The site on this DUF4115 domain-containing protein poses a mixed chemical problem: its strands and loops place aromatic and aliphatic side chains among lysines, an arginine and several threonines. A binder has to cover the nonpolar surface while accommodating the charged and polar groups beside it. Every structure and binding outcome described here is a computational prediction, not a measurement.

Target sequence: MADAASGHIQLNAQQAAWISVIDATGKKLQYGTLEAGSSKELTGTPPFQLKIGNAAQVQLSFNGQPVALTDKIRGTTAKIELK

Starting antibody Fv: VH: EVQLQQSGPELVQPGASVKISCKTSGYSFTQFDMHWVKQSHGKSLEWIGGINTVDGKASYKQSFKDKATLTVDKSSSTAYMELNSLTSEDSAVYYCATDTYPYWGQGTLVTVSA VL: DILLTQSPAILSVSPGERVSFSCRASQSVSNGLHWFQQRINGSPRLLIEYAKALQSGIPSRFSGSGSGTDFTLTINSVESEDIADYYCQQDYDDPVTFGSGTKLEIK

This is the structural model for those sequences.
């Protein structure tokens, strides 16, 4: 069980998407392409800075709760802070 | 490995147009929007605009709206920037770079001489 | 547009010295400030994202700090290979903007 200093991120890519996830310590938990049909779980220290390419094809959850990306997409990329 | 390979240098006359290519490899082209950046000799970097690689919709810095036209060809994984009505003030190195900027092309020198 | 003001325009230091580069934003960019190195005849190279996250392959002598409007890039012990121009960049708000740059010279 994650303690109060941890955050849990779930990513599901319907199509290939380049994704950057950087936690509060500056650690790059994800930095590269998530292949089509794949998923990834990440744990780190909030707040998180996410850059999600091909964002319409990516589903994001934070601490078990879905996070809407549609309002954060500019062009093909979404940028979002999770805290 | 990701590569952005730009077309070679251009020496052109005032009033001409030039079209710079940026061929990508090592990633799926539609993962990133493509941005273009101008660097005049001895000056800072200036964002020109960016293009959505999925639908081809471009946005421009206001000062470049009448100067630059951005396009993409998804079948060849290539982005293009056309500069029209060239003057000596357009002489610069031009870069393509993926949105979020981890990857840059090598630059294309454009020289406009009278 | 968010203006990024870098100072000084030129830093001239001896090898082994600690050097700091300043970038001030005209309005808050939160931590959406990034640092680039450009060696002579080279393309910009991303050094640091989000004020302090060091890119892979960048020597640990580079570090970044700050948030909001005031940001600093630091080289703890300058080496001759660090001769370059250094730019800050924000992508927090449109349009993307770059600072005017600071040239690092080694004596």
């Amino acid at each position: 069980m994650a303690d109060a200093a941890s955050g849990h991120i779930q990513l599901n890519a319907q199509q290939a998407a380049w994704i950057s996830v950087i936690d509060a310590t500056g650690k790059k938990l994800q930095y590269g392409t998530l292949e089509a049909g794949s998923s990834k779980e990440l744990t780190g220290t909030p707040p998180f800075q996410l850059k999600i390419g091909n964002a319409a094809q990516v589903q994001l959850s934070f601490n078990g709760q879905p996070v809407a990306l549609t309002d954060k997409i500019r062009g093909t990329t979404a940028k979002i802070e999770l805290k | 490995e990701v590569q952005l390979q730009q077309s070679g240098p251009e020496l052109v006359q005032p009033g001409a147009s030039v079209k710079i290519s940026c061929k990508t490899s090592g990633y799926s082209f539609t993962q990133f929007d493509m941005h273009w950046v101008k660097q005049s000799h001895g000056k800072s970097l200036e964002w020109i605009g960016g293009i959505n690689t999925v639908d081809g919709k471009a946005s421009y810095k206001q000062s470049f709206k009448d100067k630059a036209t951005l396009t993409v060809d998804k079948s060849s994984s290539t982005a293009y920037m056309e500069l029209n009505s060239l003057t000596s003030e357009d002489s610069a190195v031009y870069y393509c770079a993926t949105d979020t900027y981890p990857y840059w092309g090598q630059g294309t020198l454009v020289t406009v001489s009278a | 547009d968010i203006l990024l003001t870098q100072s000084p325009a030129i830093l001239s230091v001896s090898p082994g010295e600690r050097v700091s580069f300043s970038c001030r934003a005209s309005q808050s960019v939160s931590n959406g400030l990034h640092w680039f190195q450009q060696r002579i005849n080279g393309s910009p190279r991303l050094l640091i994202e989000y004020a302090k996250a060091l890119q892979s392959g960048i020597p640990s002598r580079f570090s970044g700090s700050g948030s909001g409007t005031d940001f600093t890039l630091t080289i703890n012990s300058v080496e001759s290979e660090d001769i370059a121009d250094y730019y800050c960049q924000q992508d927090y708000d449109d349009p993307v903007t770059f600072g005017s740059g600071t040239k690092l010279e080694i004596k």

Heavy- and light-chain residues carry the prefixes H: and L:, and target residues carry none. Numbering is sequential along each chain. Each variant is made from, and compared with, the working design, which is the best one so far.

The first variant, H:Y103F, removes the hydroxyl from a CDR-H3 tyrosine that only grazes Trp18. Predicted affinity is essentially unchanged, and the mutation is not kept. The phenylalanine rests against Trp18, but the closer contact apparently adds little.

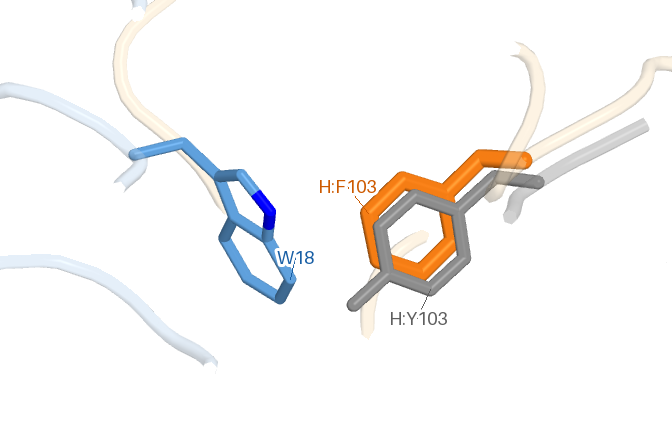
H:Y103F beside Trp18, with the old side chain in gray, the new one in orange and the target in blue. Here and below, any dashes link polar atoms that lie close in one sampled model; the description keeps to bonds found in a majority of the models.

L:Y50P replaces a CDR-L2 tyrosine that lies against Ile22, Gln49 and Lys51. The variant ranks worse and is dropped. Proline reaches only Gln49, and although L:Glu49 now leans on Lys51, this probably cannot replace the surface that the aromatic side chain covered.

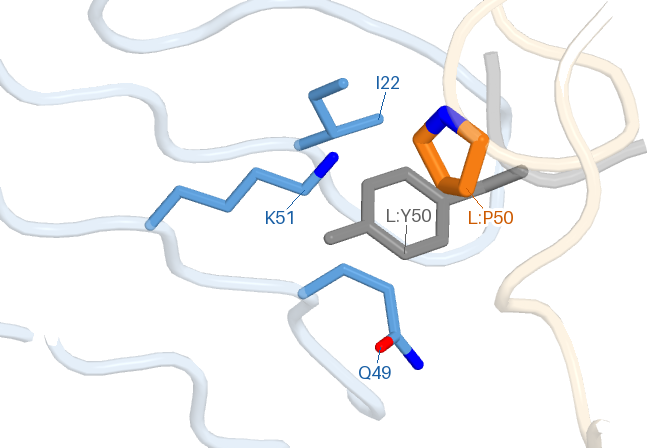
L:Y50P with Ile22, Gln49 and Lys51.

In CDR-L3, L:D91Y changes an aspartate that forms salt bridges with Lys51 and Lys79. The result is a predicted loss, so the aspartate stays. Tyrosine contacts Lys79 but offers no countercharge, which is the likely cost. The contacts of H:Gln31 with Ala16 and H:Pro102 with Trp18 also disappear.

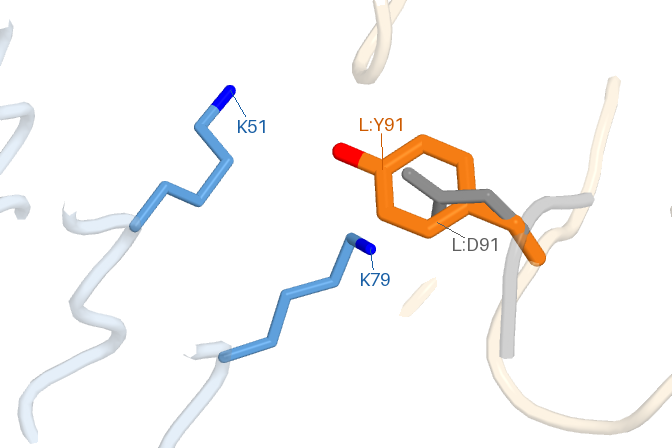
L:D91Y with Lys51 and Lys79.

L:Y50F trims the hydroxyl from the tyrosine covering Ile22, Gln49 and Lys51. This is computed to be unfavorable and is not adopted. Phenylalanine touches the same residues, so the contacts do not explain the loss, though it suggests that a ring alone is insufficient here.

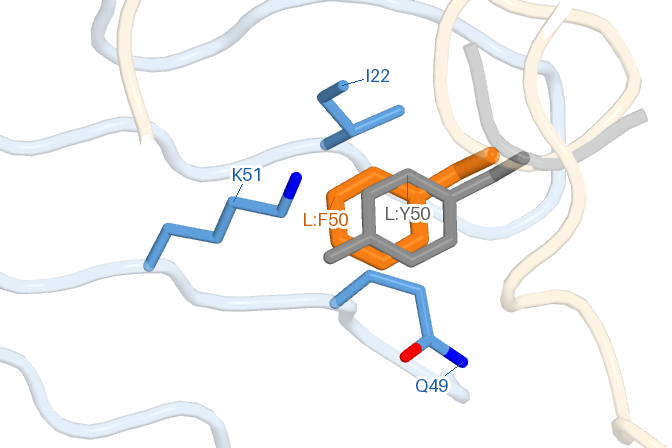
L:Y50F with Ile22, Gln49 and Lys51.

L:D94I puts a hydrophobic side chain in place of the CDR-L3 aspartate paired with Arg74. Predicted affinity decreases, and the variant is set aside. Isoleucine finds no stable partner, so the salt bridge seems to be given up for little. H:Thr100 gains contact with Trp18, while H:Pro102 loses it and H:Gln31 leaves Ala16 and Ala17.

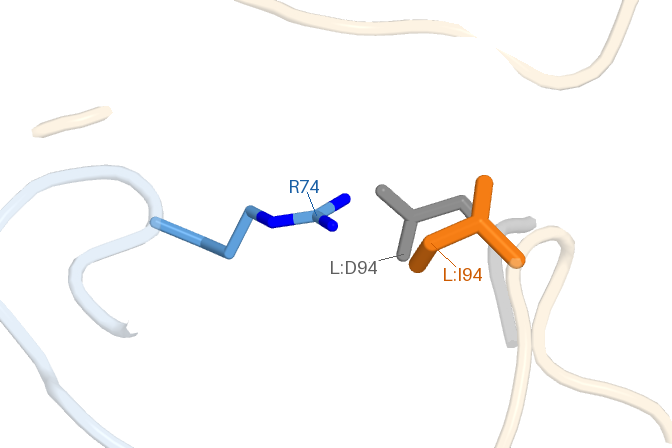
L:D94I with Arg74.

The next variant combines H:N52Y, at a CDR-H2 asparagine touching Gly75, with L:D91Q, at the aspartate bridging Lys51 and Lys79. It ranks worse, and neither mutation is retained. The tyrosine extends to Arg74 as well as Gly75, and the glutamine makes only a neutral hydrogen bond to Lys51. H:Asp33 stops packing against Gly75 and Thr76, and H:Asp99 loses its hydrogen bond to Thr77. Added bulk, lost charge or both could be responsible.

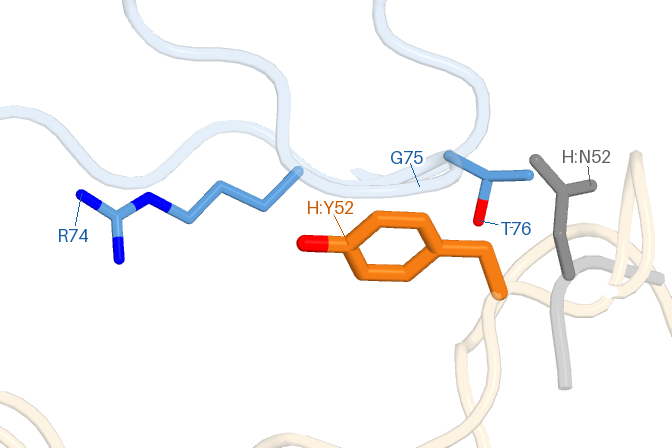
H:N52Y with Arg74, Gly75 and Thr76.

H:P102D introduces a charge at a CDR-H3 proline that rests on Trp18. The variant ranks about level with the working design, which stands. Aspartate touches Trp18 and Tyr31 and hydrogen-bonds to the latter. These additions may be offset by lost packing of H:Gln31 on Ala16 and H:Asp33 on Thr76.

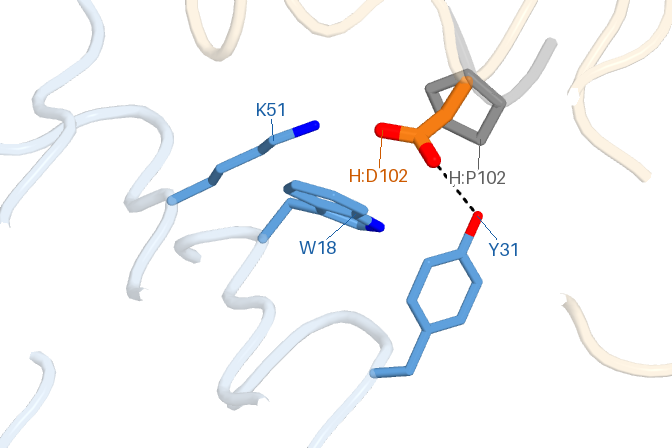
H:P102D with Trp18, Tyr31 and Lys51.

H:Q31I and H:D99F together replace polar side chains with nonpolar ones. The CDR-H1 glutamine contacts Ala16, Ala17 and Trp18 and hydrogen-bonds to Thr33, while the CDR-H3 aspartate hydrogen-bonds to Thr77. The pair is expected to enhance affinity and becomes the working design. H:Ile31 sits against Ala16, Trp18 and Gly53, and its backbone hydrogen-bonds to Thr76 and to the backbone of Asn54. H:Phe99 lies on Thr77. Nonpolar burial and backbone pairing plausibly outweigh the lost side-chain bonds, but neither mutation can be credited alone.

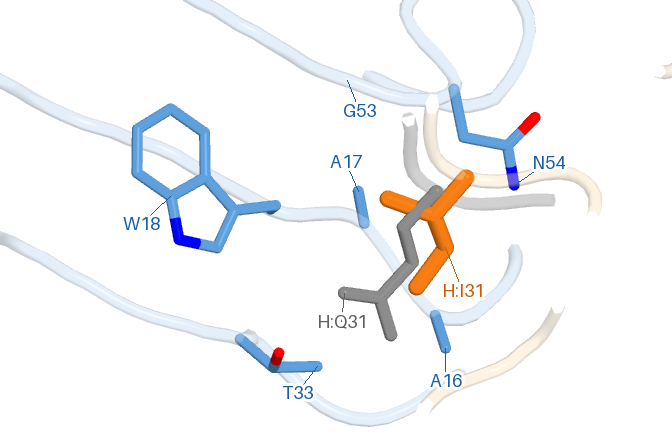
H:Q31I with Ala16, Ala17, Trp18, Thr33, Gly53 and Asn54.

H:I31V shortens that isoleucine, which spans Ala16, Trp18 and Gly53. It is paired with L:D91N, at the aspartate that now has a salt bridge to Lys51 and a bond from its backbone to Lys79. A large predicted loss follows, and both are discarded. Valine keeps Trp18, Gly53 and the Asn54 bond but loses Ala16 and Thr76. Asparagine hydrogen-bonds to Lys79 without engaging Lys51, and a salt bridge between L:Glu49 and Lys28 also goes. The lost charge fits the earlier results at L:91, although the valine may contribute too.

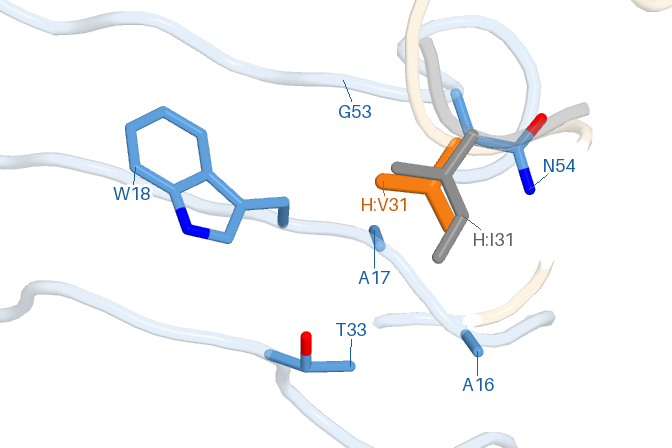
H:I31V with Ala16, Ala17, Trp18, Thr33, Gly53 and Asn54.

L:D91R reverses the charge of the same aspartate, next to Lys51 and Lys79. The variant ranks far worse and is rejected. Its placement on the target is too uncertain for contacts to be read, but repulsion between a long cationic side chain and the lysines is a reasonable inference.

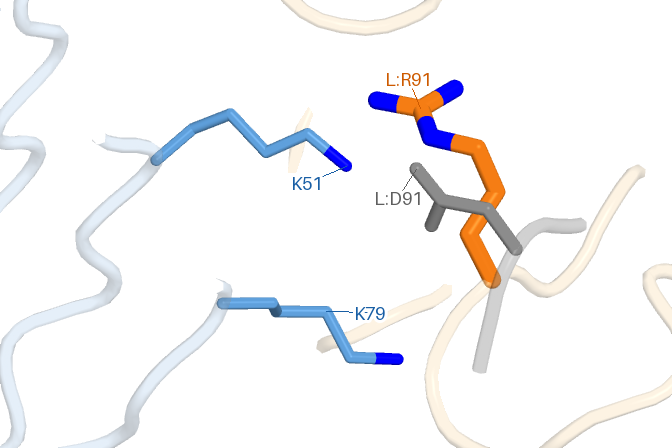
L:D91R with Lys51 and Lys79.

L:G32D adds a carboxylate at a CDR-L1 glycine that has no consistent target contact. Predicted affinity barely moves, and the glycine is retained. The new aspartate pairs with Lys79 and H:Thr100 gains a hydrogen bond to Lys51, but L:Asp91 loses its salt bridge to Lys51. The extra acid appears to relocate charge pairing without adding to it.

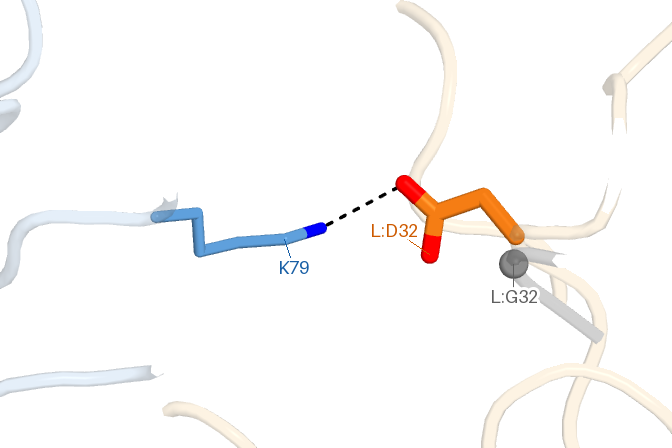
L:G32D with Lys79.

H:P102L substitutes leucine for the proline on Trp18. This is computed to be favorable and joins the working design. Leucine contacts Tyr31 instead, H:Thr100 moves against Trp18, and H:Phe99 gains Lys51 and Lys79. The backbone bond from H:Ile31 to Thr76 and the salt bridge from L:Glu49 to Lys51 are lost. Since aspartate also reached Tyr31 without benefit, the gain probably reflects nonpolar coverage and repacking of CDR-H3.

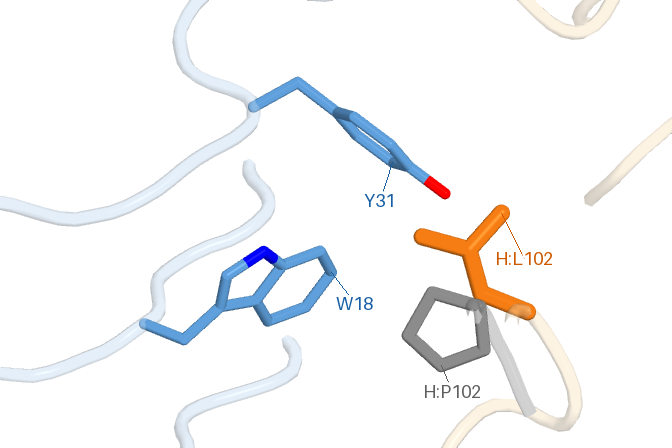
H:P102L with Trp18 and Tyr31.

L:E49V alters a framework glutamate that lies against Ile22 and Tyr31 and hydrogen-bonds to the latter. Predicted affinity decreases sharply, so the glutamate remains. No reliable binding geometry emerges. A short, branched valine cannot make that hydrogen bond and removes a negative charge near Lys28 and Lys51, either of which may matter.

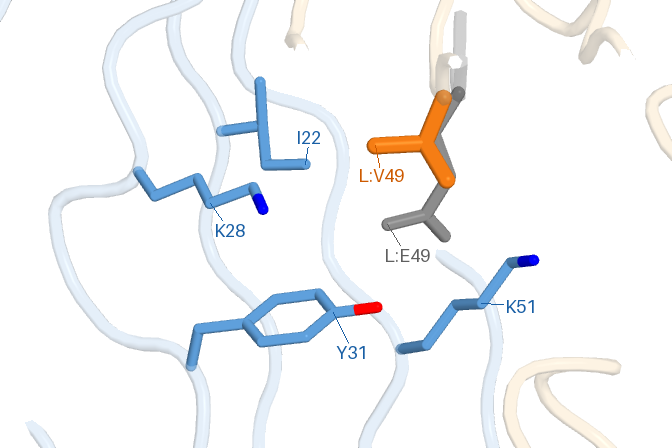
L:E49V with Ile22, Lys28, Tyr31 and Lys51.

H:F32V reduces the size of a CDR-H1 residue in contact with Trp18. The outcome is a predicted gain, and the mutation is carried forward. Valine still touches Trp18, which H:Phe99 now reaches as it leaves Lys51 and Thr77. H:Asn52 adds a hydrogen bond to the Gly75 backbone and a contact with Thr76, while H:Ile31 loses Gly53. The smaller side chain may give its neighbors room to settle.

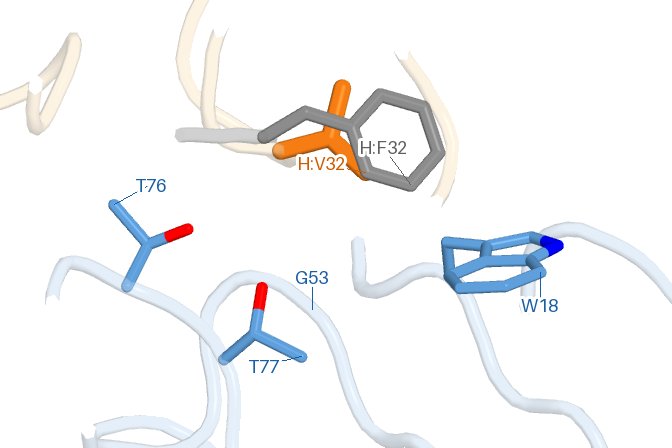
H:F32V with Trp18, Gly53, Thr76 and Thr77.

H:F99W enlarges the CDR-H3 ring that now rests on Trp18. It is expected to reduce affinity greatly and is not kept. The tryptophan lies instead along Lys51, Thr77, Ala78 and Lys79. H:Ile31 gains contact with Trp18, but H:Asp33 loses a hydrogen bond to Thr77. Despite its broader contact, the indole is probably too large for the space that phenylalanine fills.

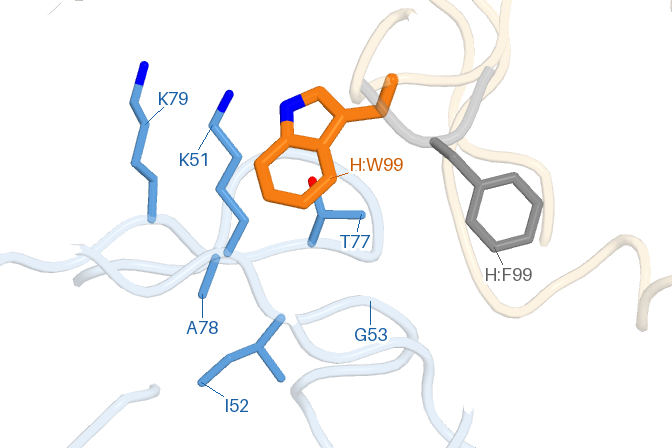
H:F99W, with the old binder laid onto the new pose, beside Lys51, Ile52, Gly53, Thr77, Ala78 and Lys79.

L:K52Q neutralizes a CDR-L2 lysine that hydrogen-bonds to the Ala24 backbone and touches Thr25. No appreciable change in affinity is predicted, and the lysine stays. Glutamine preserves the hydrogen bond without the Thr25 contact, suggesting that neither that contact nor the charge matters much.

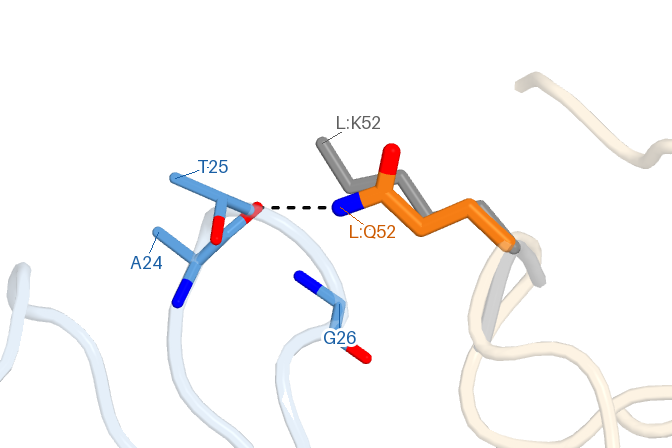
L:K52Q with Ala24, Thr25 and Gly26.

The best design overall carries H:Q31I, H:F32V, H:D99F and H:P102L, with an unchanged light chain. It ranks far better than the start, and its interface is predicted with confidence.

Final design: VH: EVQLQQSGPELVQPGASVKISCKTSGYSFTIVDMHWVKQSHGKSLEWIGGINTVDGKASYKQSFKDKATLTVDKSSSTAYMELNSLTSEDSAVYYCATFTYLYWGQGTLVTVSA VL: DILLTQSPAILSVSPGERVSFSCRASQSVSNGLHWFQQRINGSPRLLIEYAKALQSGIPSRFSGSGSGTDFTLTINSVESEDIADYYCQQDYDDPVTFGSGTKLEIK

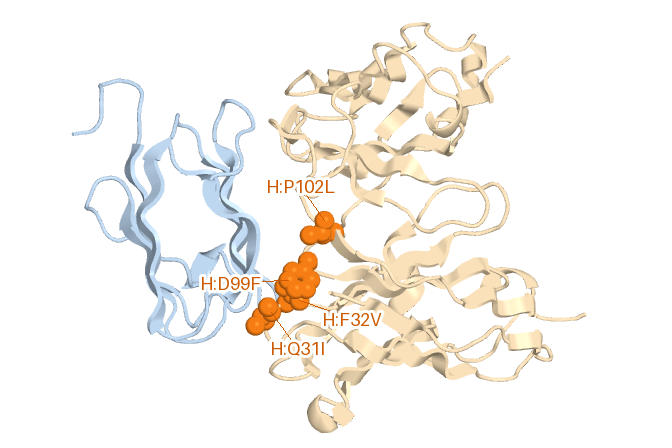
The final complex, with the target in pale blue, the binder in pale orange and the side chains that differ from the start as orange spheres.

Against this target, the predictions favor nonpolar heavy-chain residues of suitable size around Trp18 and Tyr31. These are isoleucine at H:31 against Ala16, with its backbone paired to Asn54, valine at H:32 and phenylalanine at H:99 on Trp18, and leucine at H:102 on Tyr31. The polar H:Asp33 and H:Asn52 hold the stretch from Gly75 to Thr77 in the final model, although neither is tested alone.

On the light chain, the predictions favor aspartate at L:91 facing Lys51 and Lys79, glutamate at L:49 bonded to Tyr31, and tyrosine at L:50 across Ile22, Gln49 and Lys51. Aspartate is also preferred to isoleucine at L:94, though its Arg74 salt bridge is absent from the final model. They argue against removing or reversing these negative charges, replacing L:Tyr50 even with phenylalanine, and enlarging H:99 to tryptophan. The substitutions tried at H:103, L:32 and L:52 make little predicted difference.